Designing a minibinder against a bacterial HxlR-type protein

A glutamate on a loop between helices is the most distinctive residue of this site, offering its carboxylate as a hydrogen-bond partner beside a largely hydrophobic helical surface. It belongs to the target, a bacterial HTH hxlR-type domain-containing protein, paired here with a 65-residue minibinder. All structures and binding effects described are computed, and none is measured in a laboratory.

Target sequence: MSDPRLAEPKFPKIACVEDVEDAISILEGRWKMLIVAHLYGEPVLRFSELRRAIPQVSQKMLIQQLRGLEDDGVVMRTIYPQVPPKVEYQLTELGRGLGPVFLALLDWAQLRRASLGEGDVAEDESPGLQN

Starting binder: PTYYERYREKYRDESAQELAARAESLAREGKEHEAFSLLLILYMEKASPGQLQRAARRLREILAQ

A model of the two together, with the target as the first chain:
């Protein structure tokens, strides 16, 4: 239902809603967006470098997340057949489009905090991993 | 070592404001990886919510150009 005090927004067609739902499912969970963000900050990363960047994630979970991102076309895995094999990860061109999405989500998250009365608190609070 | 790791060590004593300024400068120079890595350090370790919002907005504006 549209808010009558606003200009009538253009709502997407039902097929476009499914596309947004697919995008949300690709990004679900803290680890996928964090993996994408780290990959965006680097030209390429090895598995061990991702593990060091996200020490909170288990090796099994990181493998599962990377596999999902690869299946969704966000991440590309390259295997160099040397001894020992070198395995590298990087964002696809599609995946690089998620960098601006990450930044927009950060911006929106602060707008939401402000609407709840938490945004520009003067307390010395650092955002970061808790626990 | 990755950009993230090098910058986290190199700038460990800098304020969130100083790191945000560096990220903006790097983005204007076309160094997108480096700029984004500094943004991640702000996100993970240093910035208040307001500082992070402004840095993310600025970086997005620059990268869209």
């Amino acid at each position: 239902m549209s808010d009558p005090r606003l200009a009538e927004p253009k709502f997407p067609k039902i097929a476009c809603v499914e596309d947004v739902e697919d995008a949300i499912s690709i990004l679900e969970g803290r680890w996928k967006m964090l993996i994408v963000a780290h990959l965006y900050g680097e030209p390429v990363l090895r598995f061990s470098e991702l593990r060091r960047a996200i020490p909170q994630v288990s090796q099994k979970m990181l493998i599962q997340q990377l596999r999902g991102l690869e299946d969704d076309g966000v991440v590309m895995r390259t295997i160099y057949p040397q001894v020992p094999p070198k395995v590298e990860y990087q964002l696809t061109e599609l995946g690089r489009g998620l960098g601006p999405v990450f930044l927009a989500l950060l911006d929106w998250a602060q707008l939401r905090r402000a609407s709840l009365g938490e945004g520009d608190v003067a307390e010395d609070e650092s955002p970061g991993l808790q626990n | 070592p990755t950009y993230y790791e090098r910058y986290r060590e190199k700038y460990r004593d800098e304020s969130a404001q100083e790191l945000a300024a560096r990220a903006e400068s790097l983005a204007r120079e076309g160094k997108e990886h480096e700029a984004f890595s500094l943004l991640l350090i702000l996100y993970m370790e240093k910035a208040s919510p307001g500082q992070l919002q402004r840095a993310a907005r600025r970086l997005r504006e620059i990268l869209a150009q």

Each mutant edits the template, meaning the best binder so far, which at first is the starting design.

What does Y3→N + E5→Q + L63→V do? Predicted affinity decreases sharply. In the template, binder Y3 lies against target E42 and P43 and hydrogen-bonds to E42 through its backbone, while binder E5 forms a salt bridge with target R52. Binder L63 only grazes the target. The mutant cannot be placed reliably. Losing a ring and a charge may loosen the first helix's hold, but no single edit can be blamed.

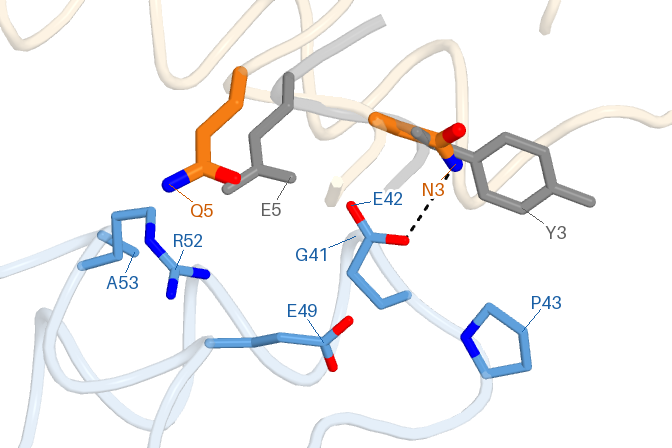
Y3→N + E5→Q near target E42, P43 and R52, with old side chains gray, new ones orange and target residues blue. These views use one predicted model apiece and draw its polar contacts as dashes; the text counts only contacts that most of the models share.

How does H33→F fare? It is predicted to destabilize the complex greatly. Binder H33 hydrogen-bonds to the backbone of target Y40 and rests against G41, E42 and P43. Phenylalanine keeps a ring but has no nitrogen to make that bond, a plausible reason why no dependable binding mode emerges.

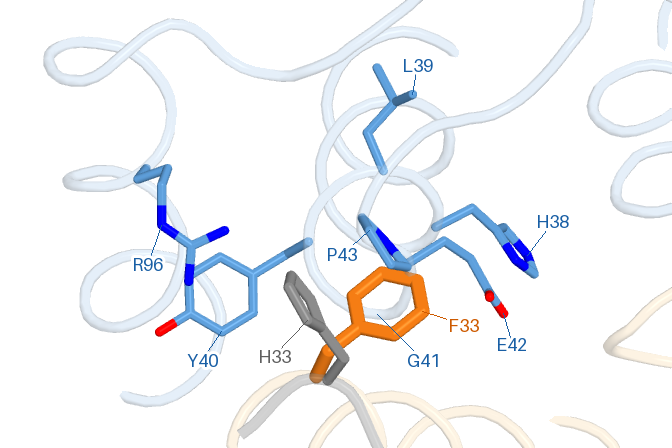
H33→F, laid onto the earlier design's pose, beside target Y40, G41, E42 and P43.

What happens with L40→M? Predicted affinity increases, and this mutant becomes the template. Methionine touches the same target residues as leucine: A37, H38 and F102. Its unbranched, flexible chain may let the surfaces settle together better, since binder Y4 now reaches target A53 and binder Y43 reaches target L34. The gain comes even though binder S37 loses its hydrogen bonds to target G41 and E42.

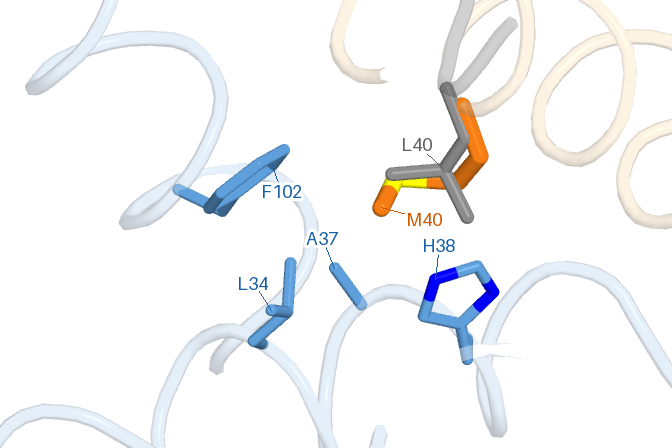
L40→M among target L34, A37, H38 and F102.

What is the effect of A20→S? It is computed to be strongly unfavorable. Neither side chain, in the binder's second helix, keeps contact with the target. Elsewhere, binder S37 regains its hydrogen bonds and binder E32 meets target Y40, while the backbone of binder G50 loses a hydrogen bond to target D120. These shifts do not readily explain so large a loss, though serine's lower helix preference may contribute.

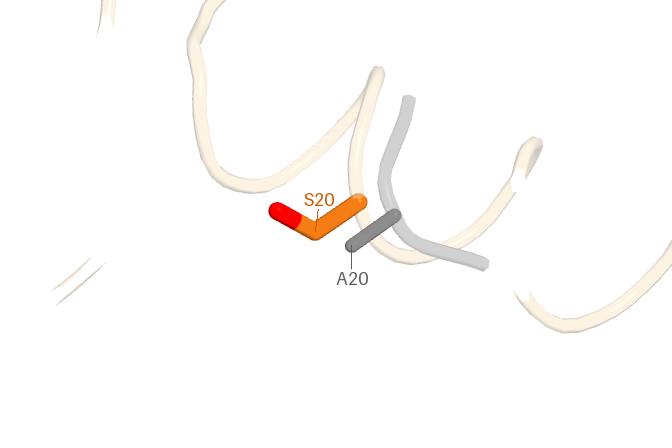
A20→S, with no target residue close enough to draw.

What follows from Y4→F + R57→E? The pair is expected to hurt badly. Binder Y4 sits against target H38 and A53, with a backbone hydrogen bond to E42, and binder R57 pairs with target D107. The mutant has no trustworthy placement. Glutamate could repel D107, but that effect cannot be separated from the loss of the tyrosine hydroxyl.

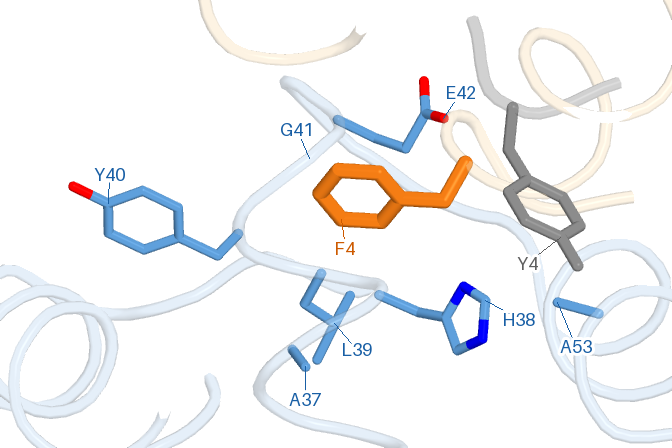
Y4→F, laid onto the earlier design's pose, near target H38, E42 and A53.

How does the complex respond to E45→D? Predicted affinity decreases steeply. Binder E45, in the third helix, has no lasting target contact, yet shortening it by one carbon leaves the binding geometry uncertain. The contacts do not explain this result.

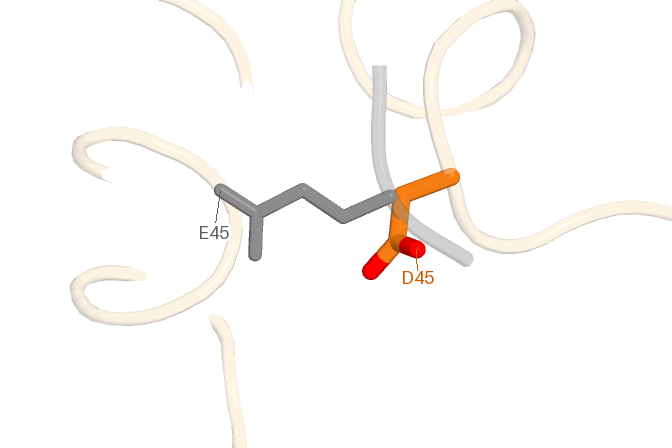
E45→D, with no target residue within drawing distance.

What about M40→L + S48→T + R60→Q? The combination is computed to be unfavorable. Binder T48, in a loop, gains a hydrogen bond to target D120, and binder Q60 keeps arginine's contacts with target L103 and A104. With leucine back, binder S37 recovers its hydrogen bonds, but binder Y4 and Y43 lose target A53 and L34, respectively. This reverses the changes seen with L40→M, suggesting that the reversion contributes to the loss.

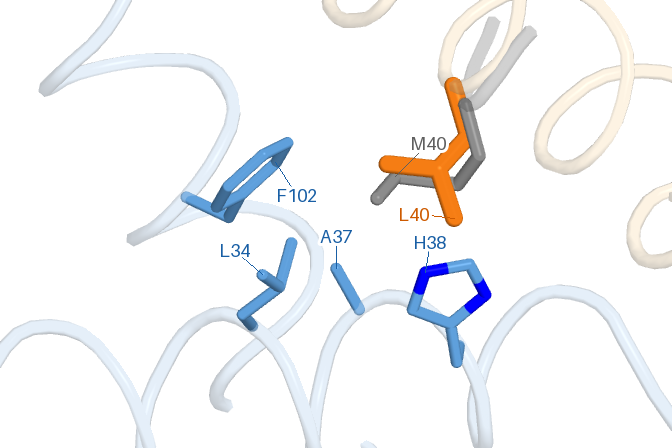
M40→L beside target L34, A37, H38 and F102.

Where does H33→I + P49→K lead? It is predicted to destabilize the complex severely, leaving no reliable bound arrangement. Like phenylalanine, isoleucine cannot supply histidine's hydrogen bond to the backbone of target Y40. Binder P49, at the start of the fourth helix, leans on target R113, where lysine would bring two positive charges together. Either edit could matter.

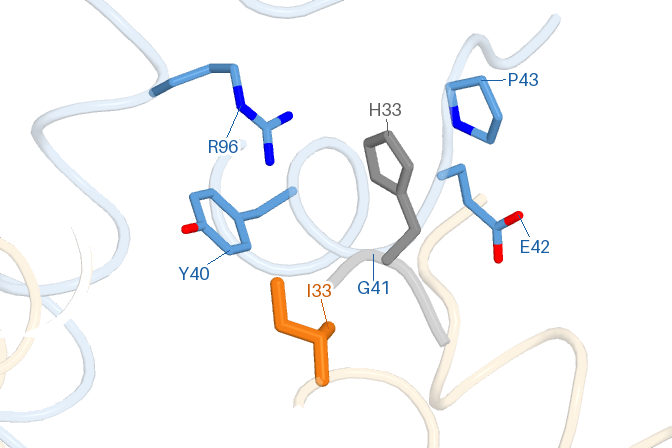
H33→I, laid onto the earlier design's pose, near target Y40, G41, E42 and P43.

Does S48→K + R57→Y help or hurt? It is expected to hurt. Binder S48 only brushes target D120, and lysine finds no steady partner there despite its opposite charge. Binder Y57 makes glancing contact with target D107 in place of arginine's salt bridge, and binder G50 loses its backbone bond to target D120. These lost polar interactions may account for the decline.

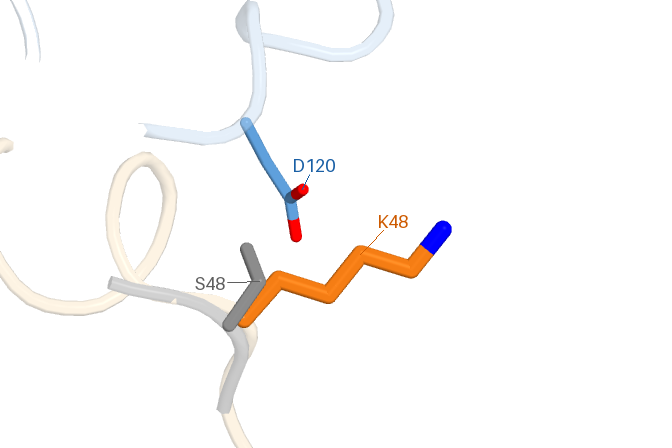
S48→K near target D120.

What comes of L52→I + Q53→R? The mutant is computed to be highly unfavorable, and its position on the target is unresolved. In the template's fourth helix, L52 contacts target L106, while binder Q53 hydrogen-bonds to target D107 and lies against Q110. Isoleucine's branching near the backbone, or arginine's extra length, may fit poorly. A nearby acid does not guarantee that adding a positive charge helps.

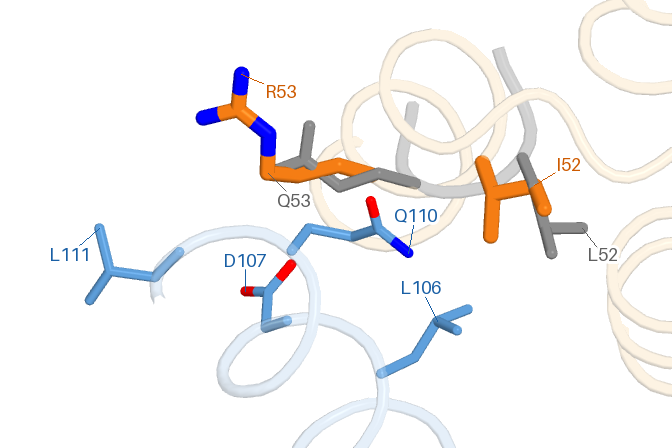
L52→I + Q53→R near target L106, D107, Q110 and L111.

How does S37→I + M40→L compare with the template? Predicted affinity decreases greatly. Binder I37 presses against target G41 and E42, which serine only skims, and binder L40 keeps methionine's partners. Binder H33 gains contact with target Y40, but both it and binder T2 lose their packing against target E42, and binder Y4 loses target A53. The bulkier isoleucine may crowd the target loop, compounding the loss of methionine.

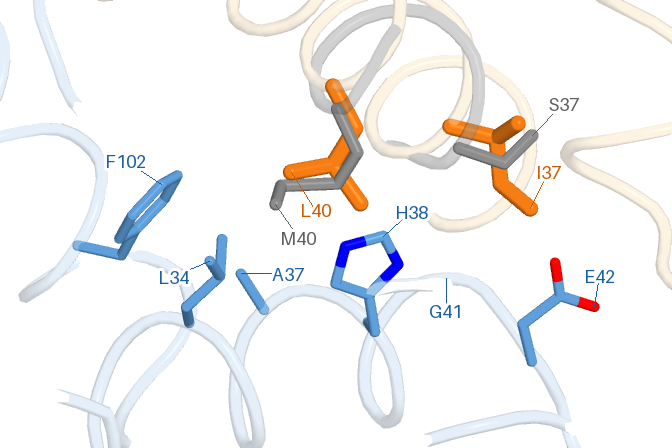
S37→I + M40→L among target A37, H38, G41, E42 and F102.

What is predicted for F36→A + S48→Y? The edits are expected to hurt severely, and no convincing complex is modelled. Binder F36 nestles among target A37, Y40, G99, F102 and L103, bridging two helices. Alanine would leave much of that space empty. This seems a likelier cause than the edit at the peripheral position 48, although neither is tested alone.

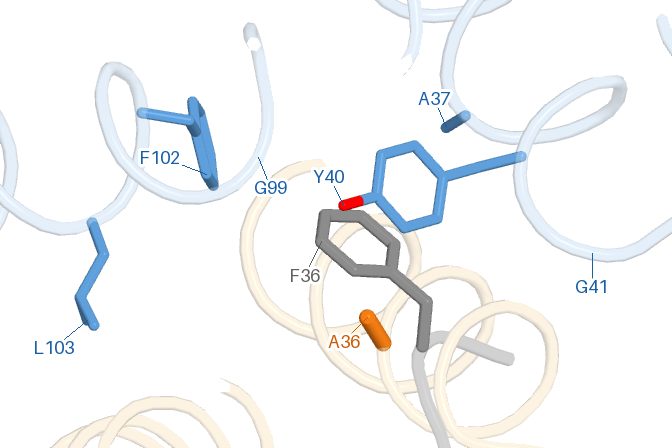
F36→A among target A37, Y40, G99, F102 and L103.

What does M44→R + E45→D + A55→L bring? It is predicted to stabilize the complex, and all three edits enter the template. Binder position 44 trades methionine's contact with target L34 for a hydrogen bond from arginine to the backbone of target A53. Binder L39 and L59 gain contacts with target F102 and L103, respectively, while binder L52 eases away from target L106.

Binder positions 45 and 55 have no steady target contact before or after. Arginine's long reach and polar tip offer a plausible explanation, but the credit cannot be assigned. E45→D, strongly unfavorable alone, is tolerated in this company.

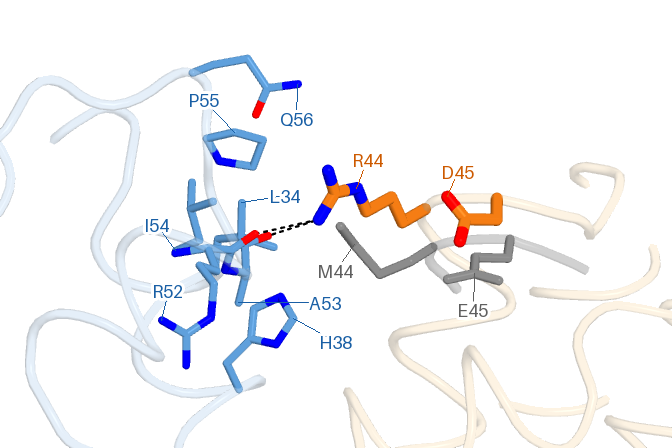
M44→R + E45→D, shown with target L34, R52, A53 and P55.

How does S37→A + Q51→E + L52→Q turn out? It is computed to be very unfavorable. Binder A37 skims target G41 and E42 just as serine does, while binder positions 51 and 52 lose faint contacts with target E123 and L106. Such small changes explain little. The new glutamate may repel target E123, or glutamine may disturb hydrophobic packing within the binder.

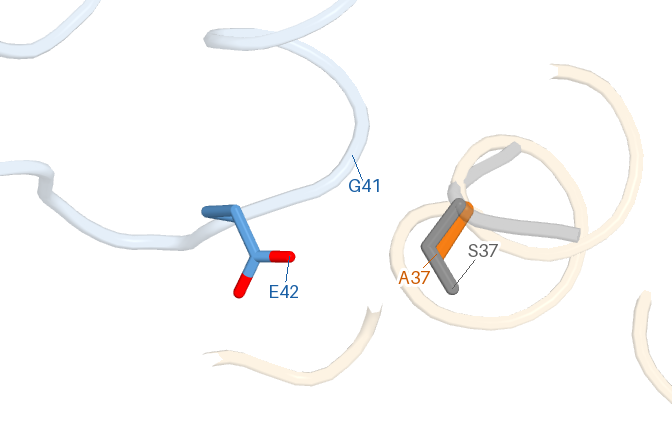
S37→A beside target G41 and E42.

What results from Y3→K + Y4→M + Q51→N? Predicted affinity decreases by a wide margin, with no well-defined binding mode. The binder's two tyrosines cover target H38, E42, P43 and A53, and both hydrogen-bond to E42 through their backbones. Flexible replacements retain those backbone groups but may fail to hold them in position. Binder Q51 hardly reaches target E123, and its share in the loss is unknown.

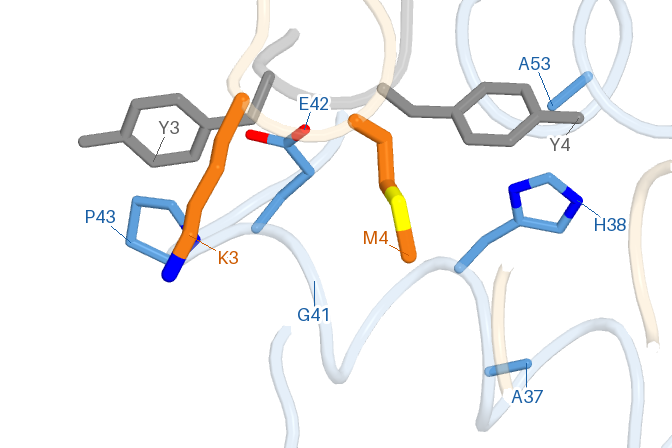
Y3→K + Y4→M near target H38, E42, P43 and A53.

What difference does S37→A + G50→K make? The pair is computed to be favorable, and the mutant becomes the template. Binder A37 again only skims target G41 and E42. Binder G50 has no steady target contact at this stage, whereas lysine forms a salt bridge with target D120. That charge pair is the likeliest source of the gain, though it is not isolated. Placement appears to matter, because lysine at binder position 48 makes no such bridge.

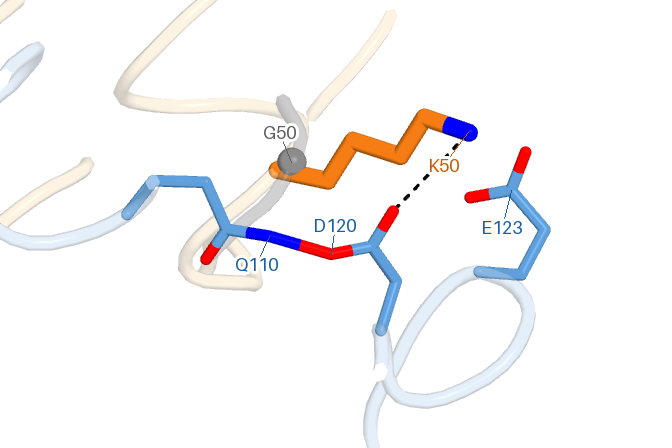
G50→K near target Q110, D120 and E123.

What is the outcome of Y43→R + P49→Q + R60→V? It is predicted to destabilize the complex heavily, and the mutant cannot be positioned with confidence. In the template, Y43 covers target L34, F102 and L106, a nonpolar patch that probably suits arginine poorly. Binder P49 meets target R113, and binder R60 stretches across target L103 and A104 to pair with D107, which valine cannot do. Any of these losses could contribute.

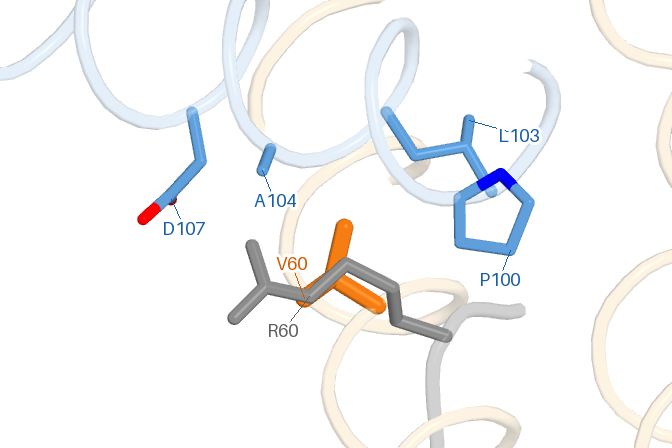
R60→V near target P100, L103, A104 and D107.

Which design is best overall? It is the template carrying S37→A + L40→M + M44→R + E45→D + G50→K + A55→L. Its binding is computed to be far more favorable than that of the starting design, and its interface is predicted with confidence.

Final binder: PTYYERYREKYRDESAQELAARAESLAREGKEHEAFALLMILYRDKASPKQLQRLARRLREILAQ

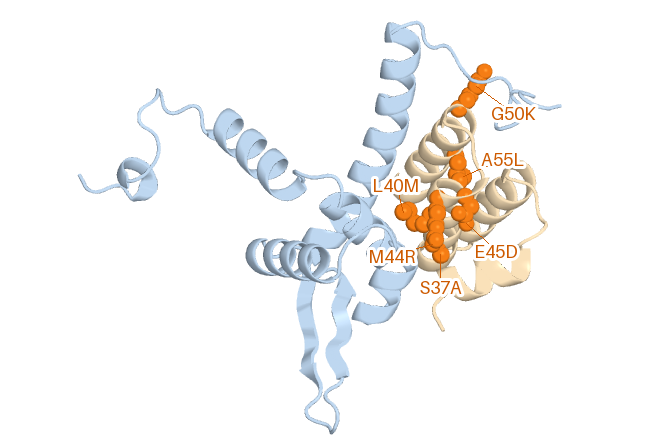
The whole final complex, with the target pale blue, the binder pale orange and side chains that differ from the start as orange spheres.

What does this target want from a binder? The predictions favor a hydrophobic center, with aromatic rings at binder positions 36 and 43 and methionine at 40, all gathered around target F102. Binder L39, A56 and L59 extend that surface over target L103 and L106. At the loop around target E42, they favor binder tyrosines at 3 and 4, a hydrogen-bonding histidine at 33 and a small residue at 37.

Around this center, the favored design matches charges: binder E5 with target R52, binder E32 with target R96, binder K50 with target D120, and binder R57 and R60 with target D107. Binder Q53 also hydrogen-bonds to target D107, binder P49 rests on target R113, and binder R44 ends up bonding to the backbone of target R52 and lying against P55.

The predictions argue against stripping out the aromatic rings, making binder position 33 nonpolar, adding bulk at 37 or removing the partners of target D107, although much of this evidence comes from combined edits. They also call for care away from the interface, where even a conservative edit can sharply lower predicted affinity.